A binder for this site on maltose O-acetyltransferase faces a mixed chemical problem. The target's strands and loops present backbone groups that need hydrogen-bond partners, right beside oily side chains that are best shielded from water. Here a 73-residue minibinder takes on both, with a script choosing the mutations. All structures and binding outcomes are computed predictions, and none is measured in an assay.

Target sequence: MYINAGCVFLDHAQISIGNDTLIGPNVTLTTASHEVSPALRGSGVTQAPISIGHNVWLGAGVVVLPGVKIGNNSVIAANSVVRSDVPENALYAGTPAVFKRDI

Starting binder: DDYNILTIRVSPGYLELKFAKNTVILKADKKGVFVRLNGKDAKPFTEKHHKEVVSLFKDFPGIVELIEKFYKQ

The predicted pose of the binder on its target:
């Protein structure tokens, strides 16, 4: 397991990172968000845990949003934004990150 | 050792890290920064304790940076 410099971890909900996982520099793992609706923006913070499996590779500058689960052995290409669960053994990329191929 | 999961919980003035059977809790308030190691009583986060905690996470620069934030603030 290796976690590069410049990463951001936010906040209140749990972040878990499995063994052998490689986290690139400047990765953001955020468990907290505000409501999209302007009427509800000040009413609180939504929170959901992040789970990153074993032997995952997060490329440099990846952003993982609240509640996302990333399956074992998967790869997220640099500068991608992950807003939904990633199955095991998959390559995901983009903003938002989408399935590219099995690996 | 194959399932050494790193667990992180962070909020303003609070950091909890679990890895390799160690639990480290850092709390900051008006009186200073305090550390709790493995369920033991909280102690002032002195330079000696800082070195001990950093050594547990030395292979994770991104985590060491998070700990340094508490030591220097």
């Amino acid at each position: 397991m290796y976690i590069n410099a410049g990463c951001v971890f936010l906040d209140h909900a749990q972040i878990s990172i499995g063994n052998d996982t490689l986290i690139g520099p400047n990765v953001t793992l955020t468990t907290a968000s505000h409501e999209v609706s302007p009427a509800l923006r000040g009413s609180g913070v939504t929170q959901a845990p992040i789970s990153i499996g074993h032997n995952v590779w997060l490329g440099a500058g990846v952003v993982v949003l609240p509640g996302v689960k990333i399956g074992n052995n998967s790869v997220i290409a640099a500068n991608s934004v992950v807003r939904s669960d990633v199955p095991e053994n998959a390559l995901y990329a983009g903003t938002p990150a989408v399935f590219k191929r099995d690996i | 050792d194959d399932y050494n999961i790193l667990t992180i919980r962070v909020s303003p003035g609070y950091l909890e890290l679990k890895f390799a059977k160690n639990t480290v809790i850092l709390k900051a308030d008006k009186k200073g920064v305090f550390v709790r190691l493995n369920g033991k009583d909280a102690k002032p986060f002195t330079e000696k304790h800082h070195k001990e905690v950093v050594s547990l996470f030395k292979d994770f620069p991104g985590i060491v940076e998070l700990i340094e934030k508490f030591y220097k603030q």

Each candidate is made from and compared with the reference, the best design so far, which at first is the starting binder. Mutations are always in the binder.

## D2Y and G62K

Binder loop residue D2 has no steady target contact, while G62, in the second helix, makes backbone hydrogen bonds with target I3 and N4. Do D2Y and G62K make a better or a worse binder?

A far worse one is predicted, with no reliable bound arrangement. Glycine lets backbones approach closely, so lysine may crowd the site, although the two mutations are not tested apart.

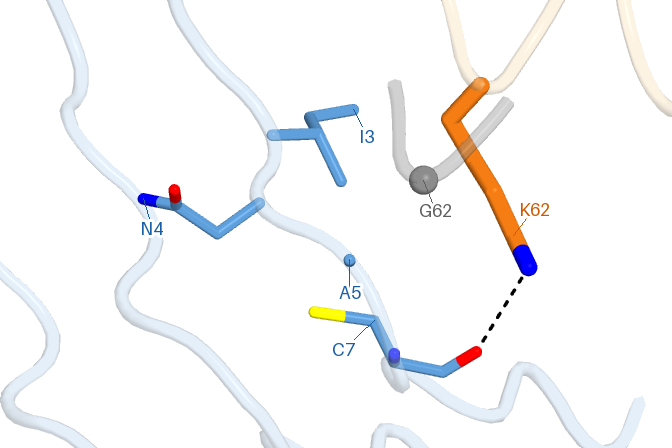
G62K is shown near target I3, N4, A5 and C7, with the old side chain gray, the new one orange and target residues blue. Throughout, dashed lines are the polar contacts of just the one model drawn; only those that persist from model to model count as bonds in the text.

## D59S

Binder loop residue D59 only grazes target Y2 and I3. Should the D59S candidate bind worse than the reference?

No, it is predicted to bind about the same. Serine still brushes target Y2, and the acidic group seems to contribute little. The reference stays.

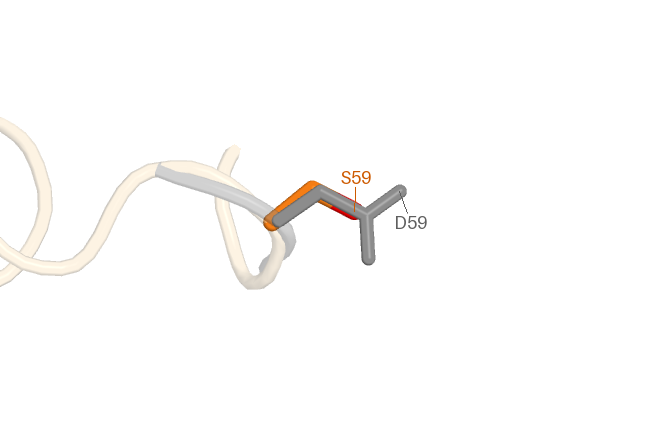
D59S is shown, with no target residue close enough to draw.

## V10I and G62D

In the binder's first strand, V10 rests against target F9 and D11 and pairs its backbone with H12. Binder G62 bonds to the backbone of target I3 and N4. Is the design improved by V10I with G62D?

It appears not; predicted binding worsens greatly, and no convincing complex emerges. Replacing the glycine is again a plausible cause, but the bulkier isoleucine could also contribute.

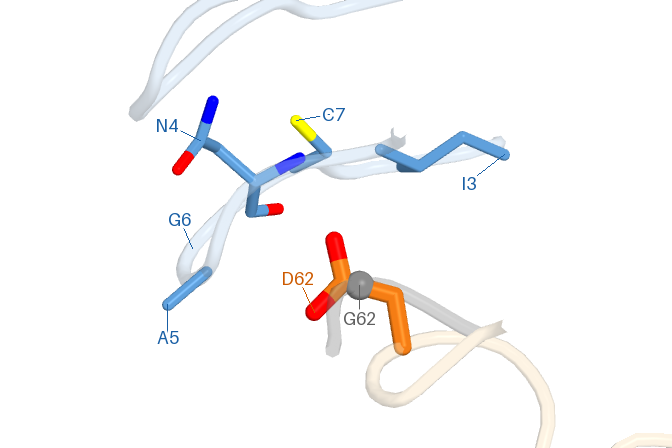
G62D is shown near target I3, N4, A5, G6 and C7.

## Y3F

Binder Y3, in the opening loop, leans on target H54. What does Y3F do to predicted affinity?

It leaves it about where it was, and is not kept. The ring now lies against target N19, suggesting that neither the hydroxyl nor the H54 contact matters much.

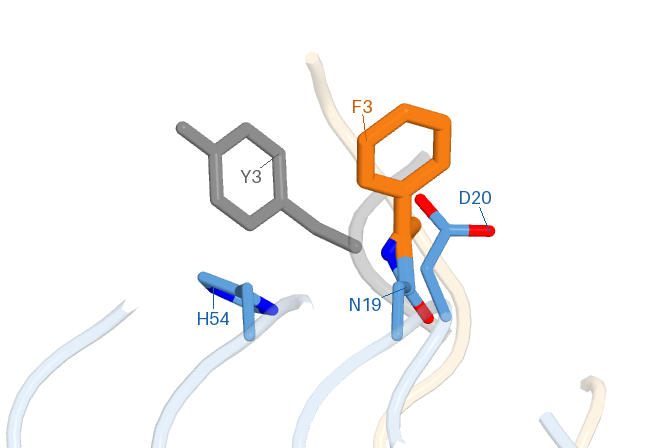
Y3F is shown with target N19, D20 and H54.

## Y3P and V10N

Binder Y3 touches target H54, and binder V10 touches target F9 and D11 while pairing with the H12 backbone. In what direction, if any, do Y3P and V10N move binding?

Upward, the prediction says, and this becomes the reference. Proline has no lasting target contact. Asparagine keeps the H12 pairing and adds a hydrogen bond to the backbone of target F9. Satisfying that backbone may be worth more than valine's packing, though neither mutation is tested alone.

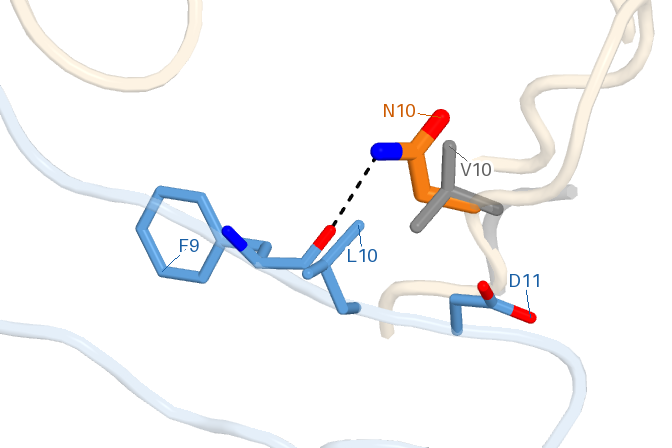
V10N is shown beside target F9, L10 and D11.

## I8S, D59M and E65G

Binder strand residue I8 packs against target F9 and pairs with the I15 backbone. Binder D59 skims target Y2 and I3, and binder helix residue E65 touches target A5 and bonds to the G6 backbone. Do I8S, D59M and E65G give a better or a worse binder?

A much worse one is predicted, with no dependable placement on the target. Serine removes hydrophobic bulk, while glycine removes a hydrogen-bonding side chain and may loosen the helix. The blame cannot be assigned to one mutation.

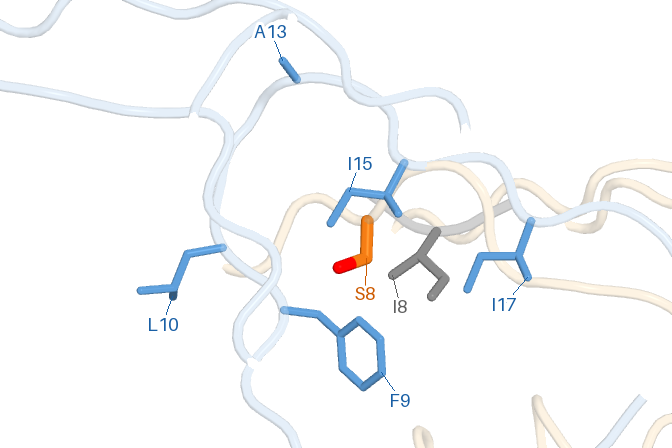
I8S is shown laid onto the earlier design's pose, near target F9, L10, A13, I15 and I17.

## F60M

Binder loop residue F60 lies against target M1, Y2 and I3. Should the F60M candidate bind worse than the reference?

No, it is expected to bind better, and it is carried forward. Methionine keeps the contacts with target M1 and I3. Binder D59 now packs on target Y2 and forms a backbone hydrogen bond with I3, which binder P61 also touches. A flexible side chain probably lets the loop settle closer than a rigid ring does.

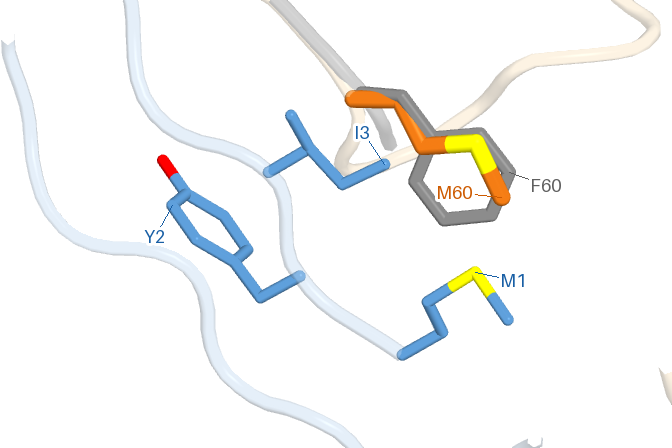
F60M is shown with target M1, Y2 and I3.

## L6R

Binder L6, in the first strand, nestles against target M1 and I17 and pairs with the I17 backbone. Is the binder improved by L6R?

It appears not; predicted binding worsens. Arginine keeps the pairing and the M1 contact and hydrogen-bonds to target N19, but no longer packs against I17. Binder D59 also loses its bond to target I3. New polar contacts seem a poor exchange for covering this oily patch.

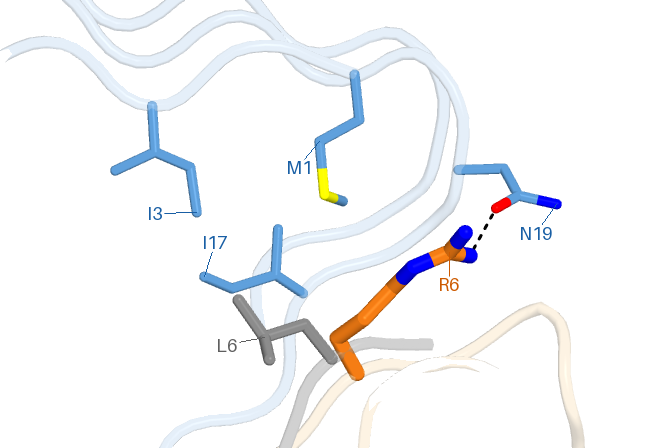
L6R is shown among target M1, I3, I17 and N19.

## I63Y and E65P

In the binder's second helix, I63 contacts target I3 and F9, while E65 contacts target A5 and bonds to the G6 backbone. What do I63Y and E65P do to affinity?

They sharply reduce it in the prediction, which finds no credible complex. Tyrosine may be too large, and proline may distort the helix as well as removing glutamate's hydrogen bond. Either could be responsible.

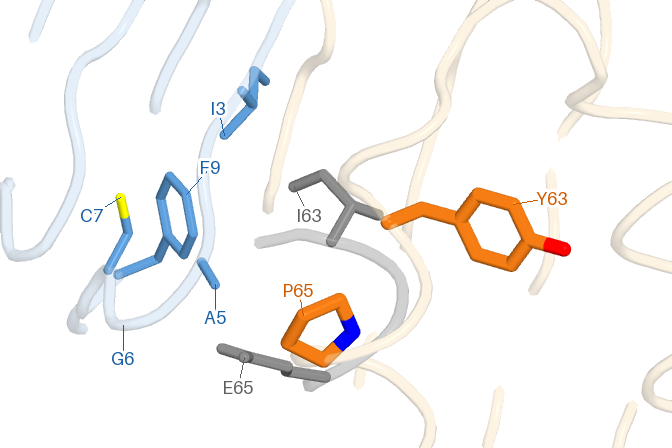
I63Y and E65P are shown laid onto the earlier design's pose, near target I3, A5, G6, C7 and F9.

## V35I and M60N

Binder V35, in the fourth strand, makes no regular target contact, while binder M60 covers target M1 and I3. Which way, if any, do V35I and M60N move binding?

In the prediction it stays put, as does the reference. Isoleucine remains off the interface. Asparagine touches target I3 and bonds to its backbone, perhaps making up for the contacts that binder D59 loses with target Y2 and I3.

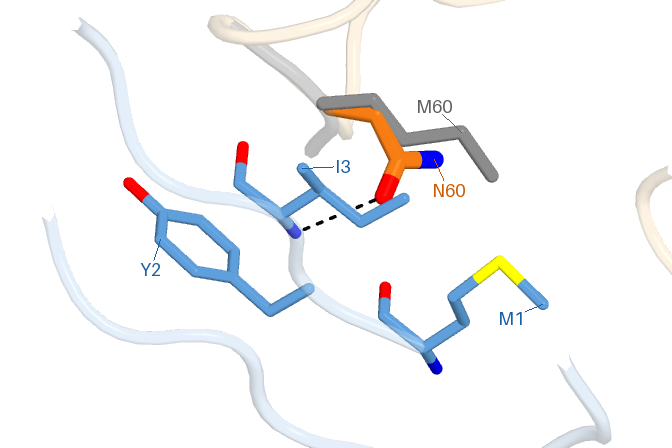
M60N is shown with target M1, Y2 and I3.

## S11H

Binder S11, in the first strand, sits against target H12. Does S11H make a better or a worse binder?

Neither; predicted binding stays comparable, and serine is retained. Histidine touches the same target residue, so the larger side chain seems to fit without finding anything new.

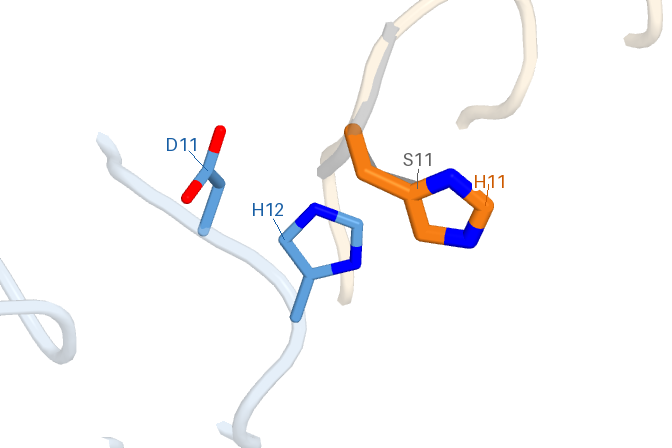
S11H is shown beside target D11 and H12.

## N4H, D59F and M60L

Binder loop residue N4 touches target N19 and pairs with its backbone. Binder D59 packs on target Y2 and bonds to the I3 backbone, and binder M60 contacts target M1 and I3. Should a candidate with N4H, D59F and M60L bind worse?

Yes, it is predicted to bind worse than the reference. Histidine still touches target N19, phenylalanine only skims target M1, Y2 and I3, and leucine meets M1 and Y2. The backbone bonds at binder positions 4 and 59 both disappear, which may explain the decline, though no mutation is isolated.

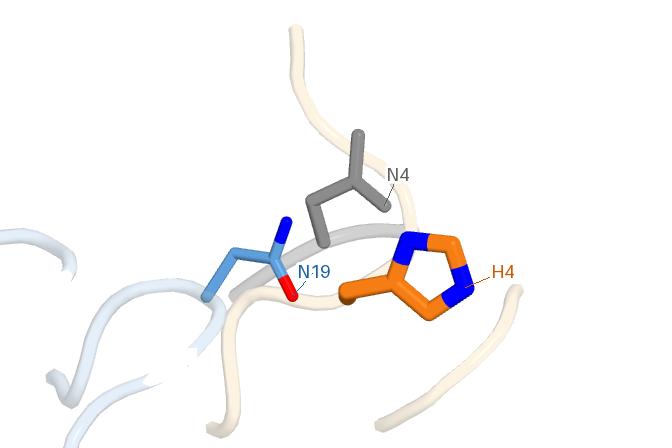
N4H is shown next to target N19.

## L66A

Binder L66, in the second helix, touches target F9. Is the binder improved by L66A?

It appears not; the prediction hardly changes, and leucine stays. Alanine loses the contact, which is probably dispensable because binder I8 and I63 also cover target F9.

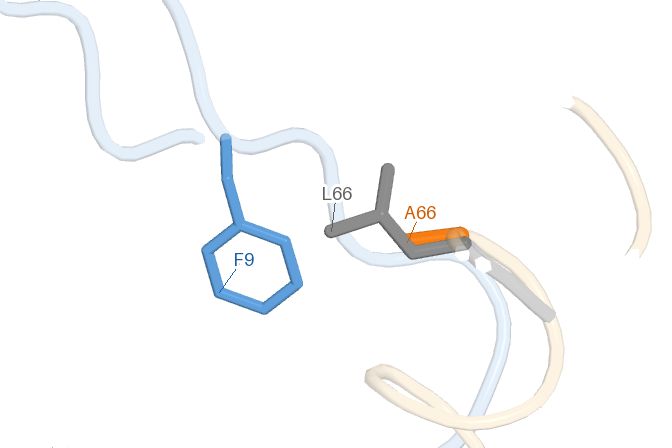
L66A is shown with target F9.

## F19W

Binder F19, in the second strand, packs against target M1. What does F19W do to predicted affinity?

It raises it, giving a new reference. Tryptophan also lies on target M1, while binder N4 trades packing on target N19 for a hydrogen bond to it. The broader ring may shield the methionine more fully, though the contacts do not establish that.

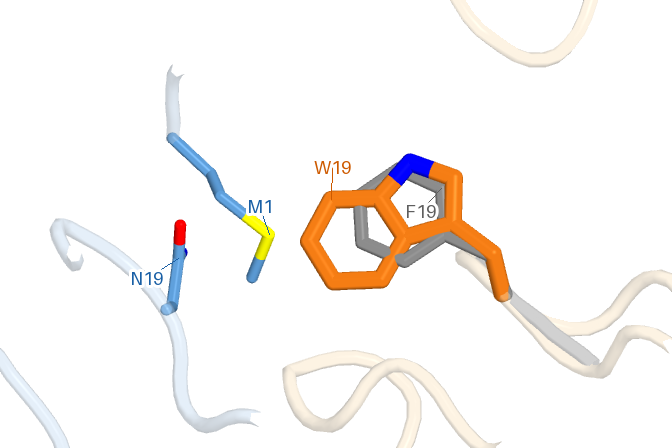
F19W is shown near target M1 and N19.

## A20G, H50K and K72N

Binder A20 is in a loop, H50 in the first helix and K72 in the second, and none has a steady target contact. In what direction, if any, do A20G, H50K and K72N move binding?

Upward in the prediction, so all three are carried forward. The new residues also stay off the target, and contacts fade between binder N4 and target N19, binder I8 and target I15, and binder L66 and target F9. The contacts do not explain this gain.

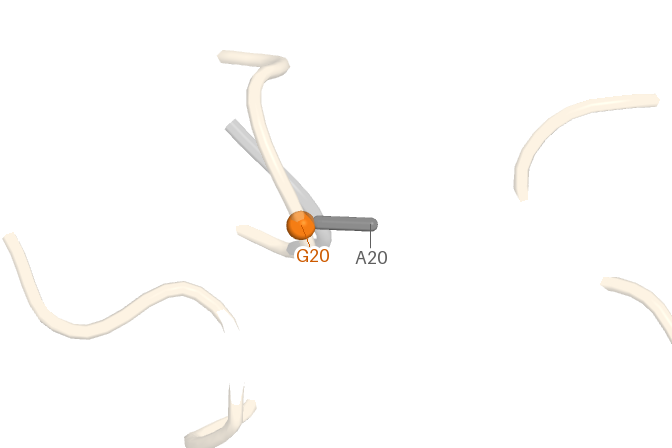
A20G is shown, with no target residue near enough to draw.

## D59N

Binder D59 rests on target Y2 and makes a backbone hydrogen bond with target I3. Does D59N give a better or a worse binder?

Neither; it is predicted to be comparable, and is not adopted. Asparagine preserves both interactions, again suggesting that the charge is unimportant.

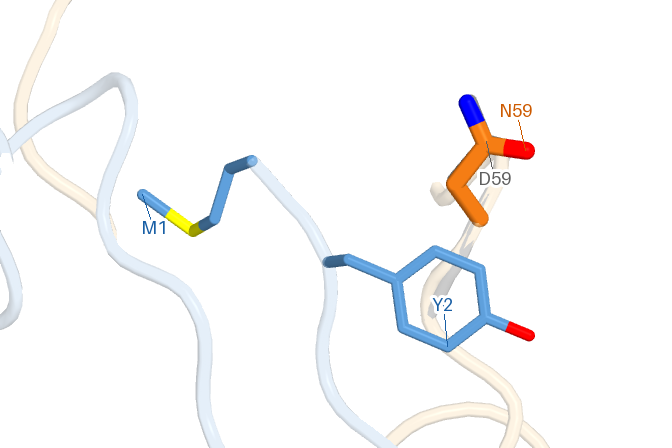
D59N is shown with target M1 and Y2.

## I63V

Binder helix residue I63 packs against target I3 and F9. Should the I63V candidate bind worse than the reference?

No, about the same is expected, and isoleucine stays. The shorter valine only grazes target I3, so a little less hydrophobic bulk seems tolerable here.

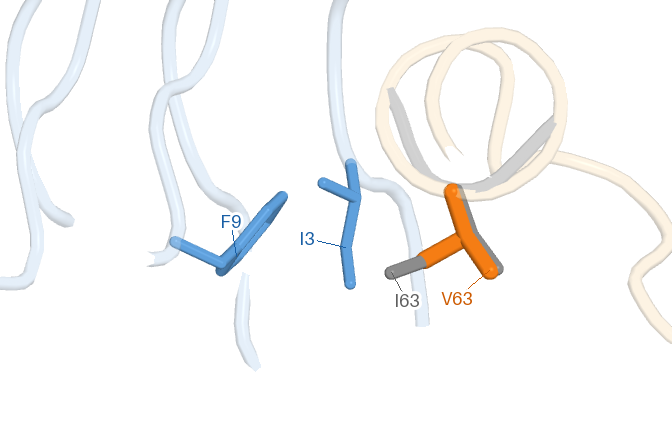
I63V is shown with target I3 and F9.

## D59P

Binder D59 holds the loop against target Y2 and the backbone of target I3. Is the binder improved by D59P?

It appears not; predicted binding falls steeply. Proline merely brushes target M1, Y2 and I3, the backbone bond vanishes, and binder P61 loses its packing on target I3 and N4. Unlike serine or asparagine, proline has no backbone NH and restricts the chain's shape, which probably pulls the loop out of position.

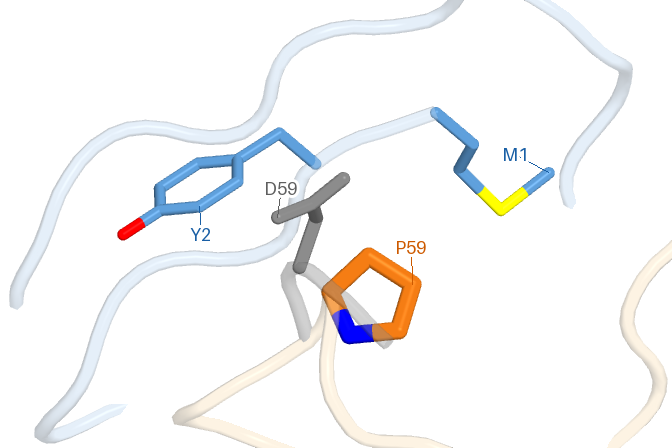
D59P is shown near target M1 and Y2.

## L6N and W19F

Binder L6 covers target M1 and I17 and pairs with the I17 backbone, while binder W19 lies on target M1. What do L6N and W19F do to predicted affinity?

They reduce it. Asparagine keeps the pairing and the M1 contact and adds hydrogen bonds to target N19 and the I17 backbone but, like arginine, gives up packing on I17. Phenylalanine touches target M1 and I3. Losing leucine's oily contact and reversing the tryptophan gain may both contribute.

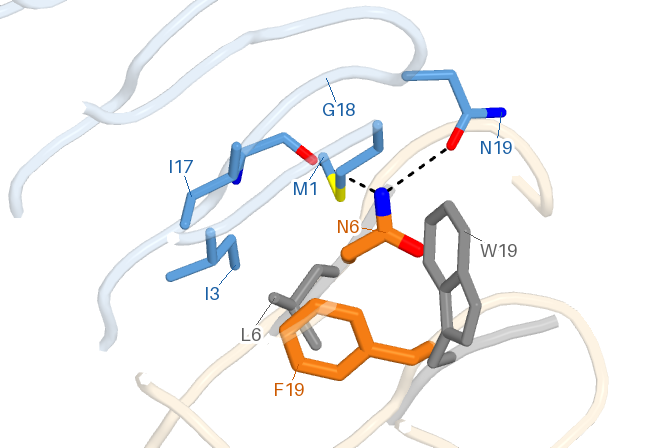
L6N and W19F are shown with target M1, I3, I17, G18 and N19.

## What the target favors

The best design carries Y3P, V10N, F19W, A20G, H50K, F60M and K72N. It is predicted to bind far better than the starting binder, with a confidently modelled interface.

Final binder: DDPNILTIRNSPGYLELKWGKNTVILKADKKGVFVRLNGKDAKPFTEKHKKEVVSLFKDMPGIVELIEKFYNQ

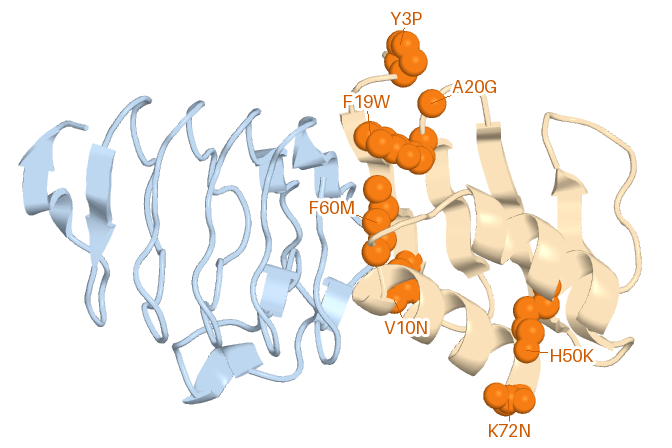
The whole final complex is shown with the target pale blue, the binder pale orange and side chains that differ from the start as orange spheres.

The predictions favor a binder that satisfies two stretches of target backbone. Binder positions 4, 6, 8 and 10 pair with target N19, I17, I15 and H12, and asparagine at 10 can also reach the F9 backbone. Binder positions 59 and 62 bond to the stretch containing target I3 and N4, with P61 packing alongside and E65 reaching the target G6 backbone.

Around these bonds, the predictions favor hydrophobic cover: leucine at binder position 6 for target M1 and I17, tryptophan at 19 for M1, and isoleucine at 8 and 63 for F9. At binder position 60, methionine fares better than phenylalanine, and asparagine appears workable. Binder positions 3 and 11 tolerate the changes tried, 63 and 66 accept smaller side chains, and 59 accepts small polar ones.

The clearest things to avoid are proline at binder position 59 and polar replacements for binder L6, even when they add hydrogen bonds. Keeping binder G62, I8 and E65 and avoiding a large ring at 63 also looks prudent, although those warnings come only from candidates with several mutations.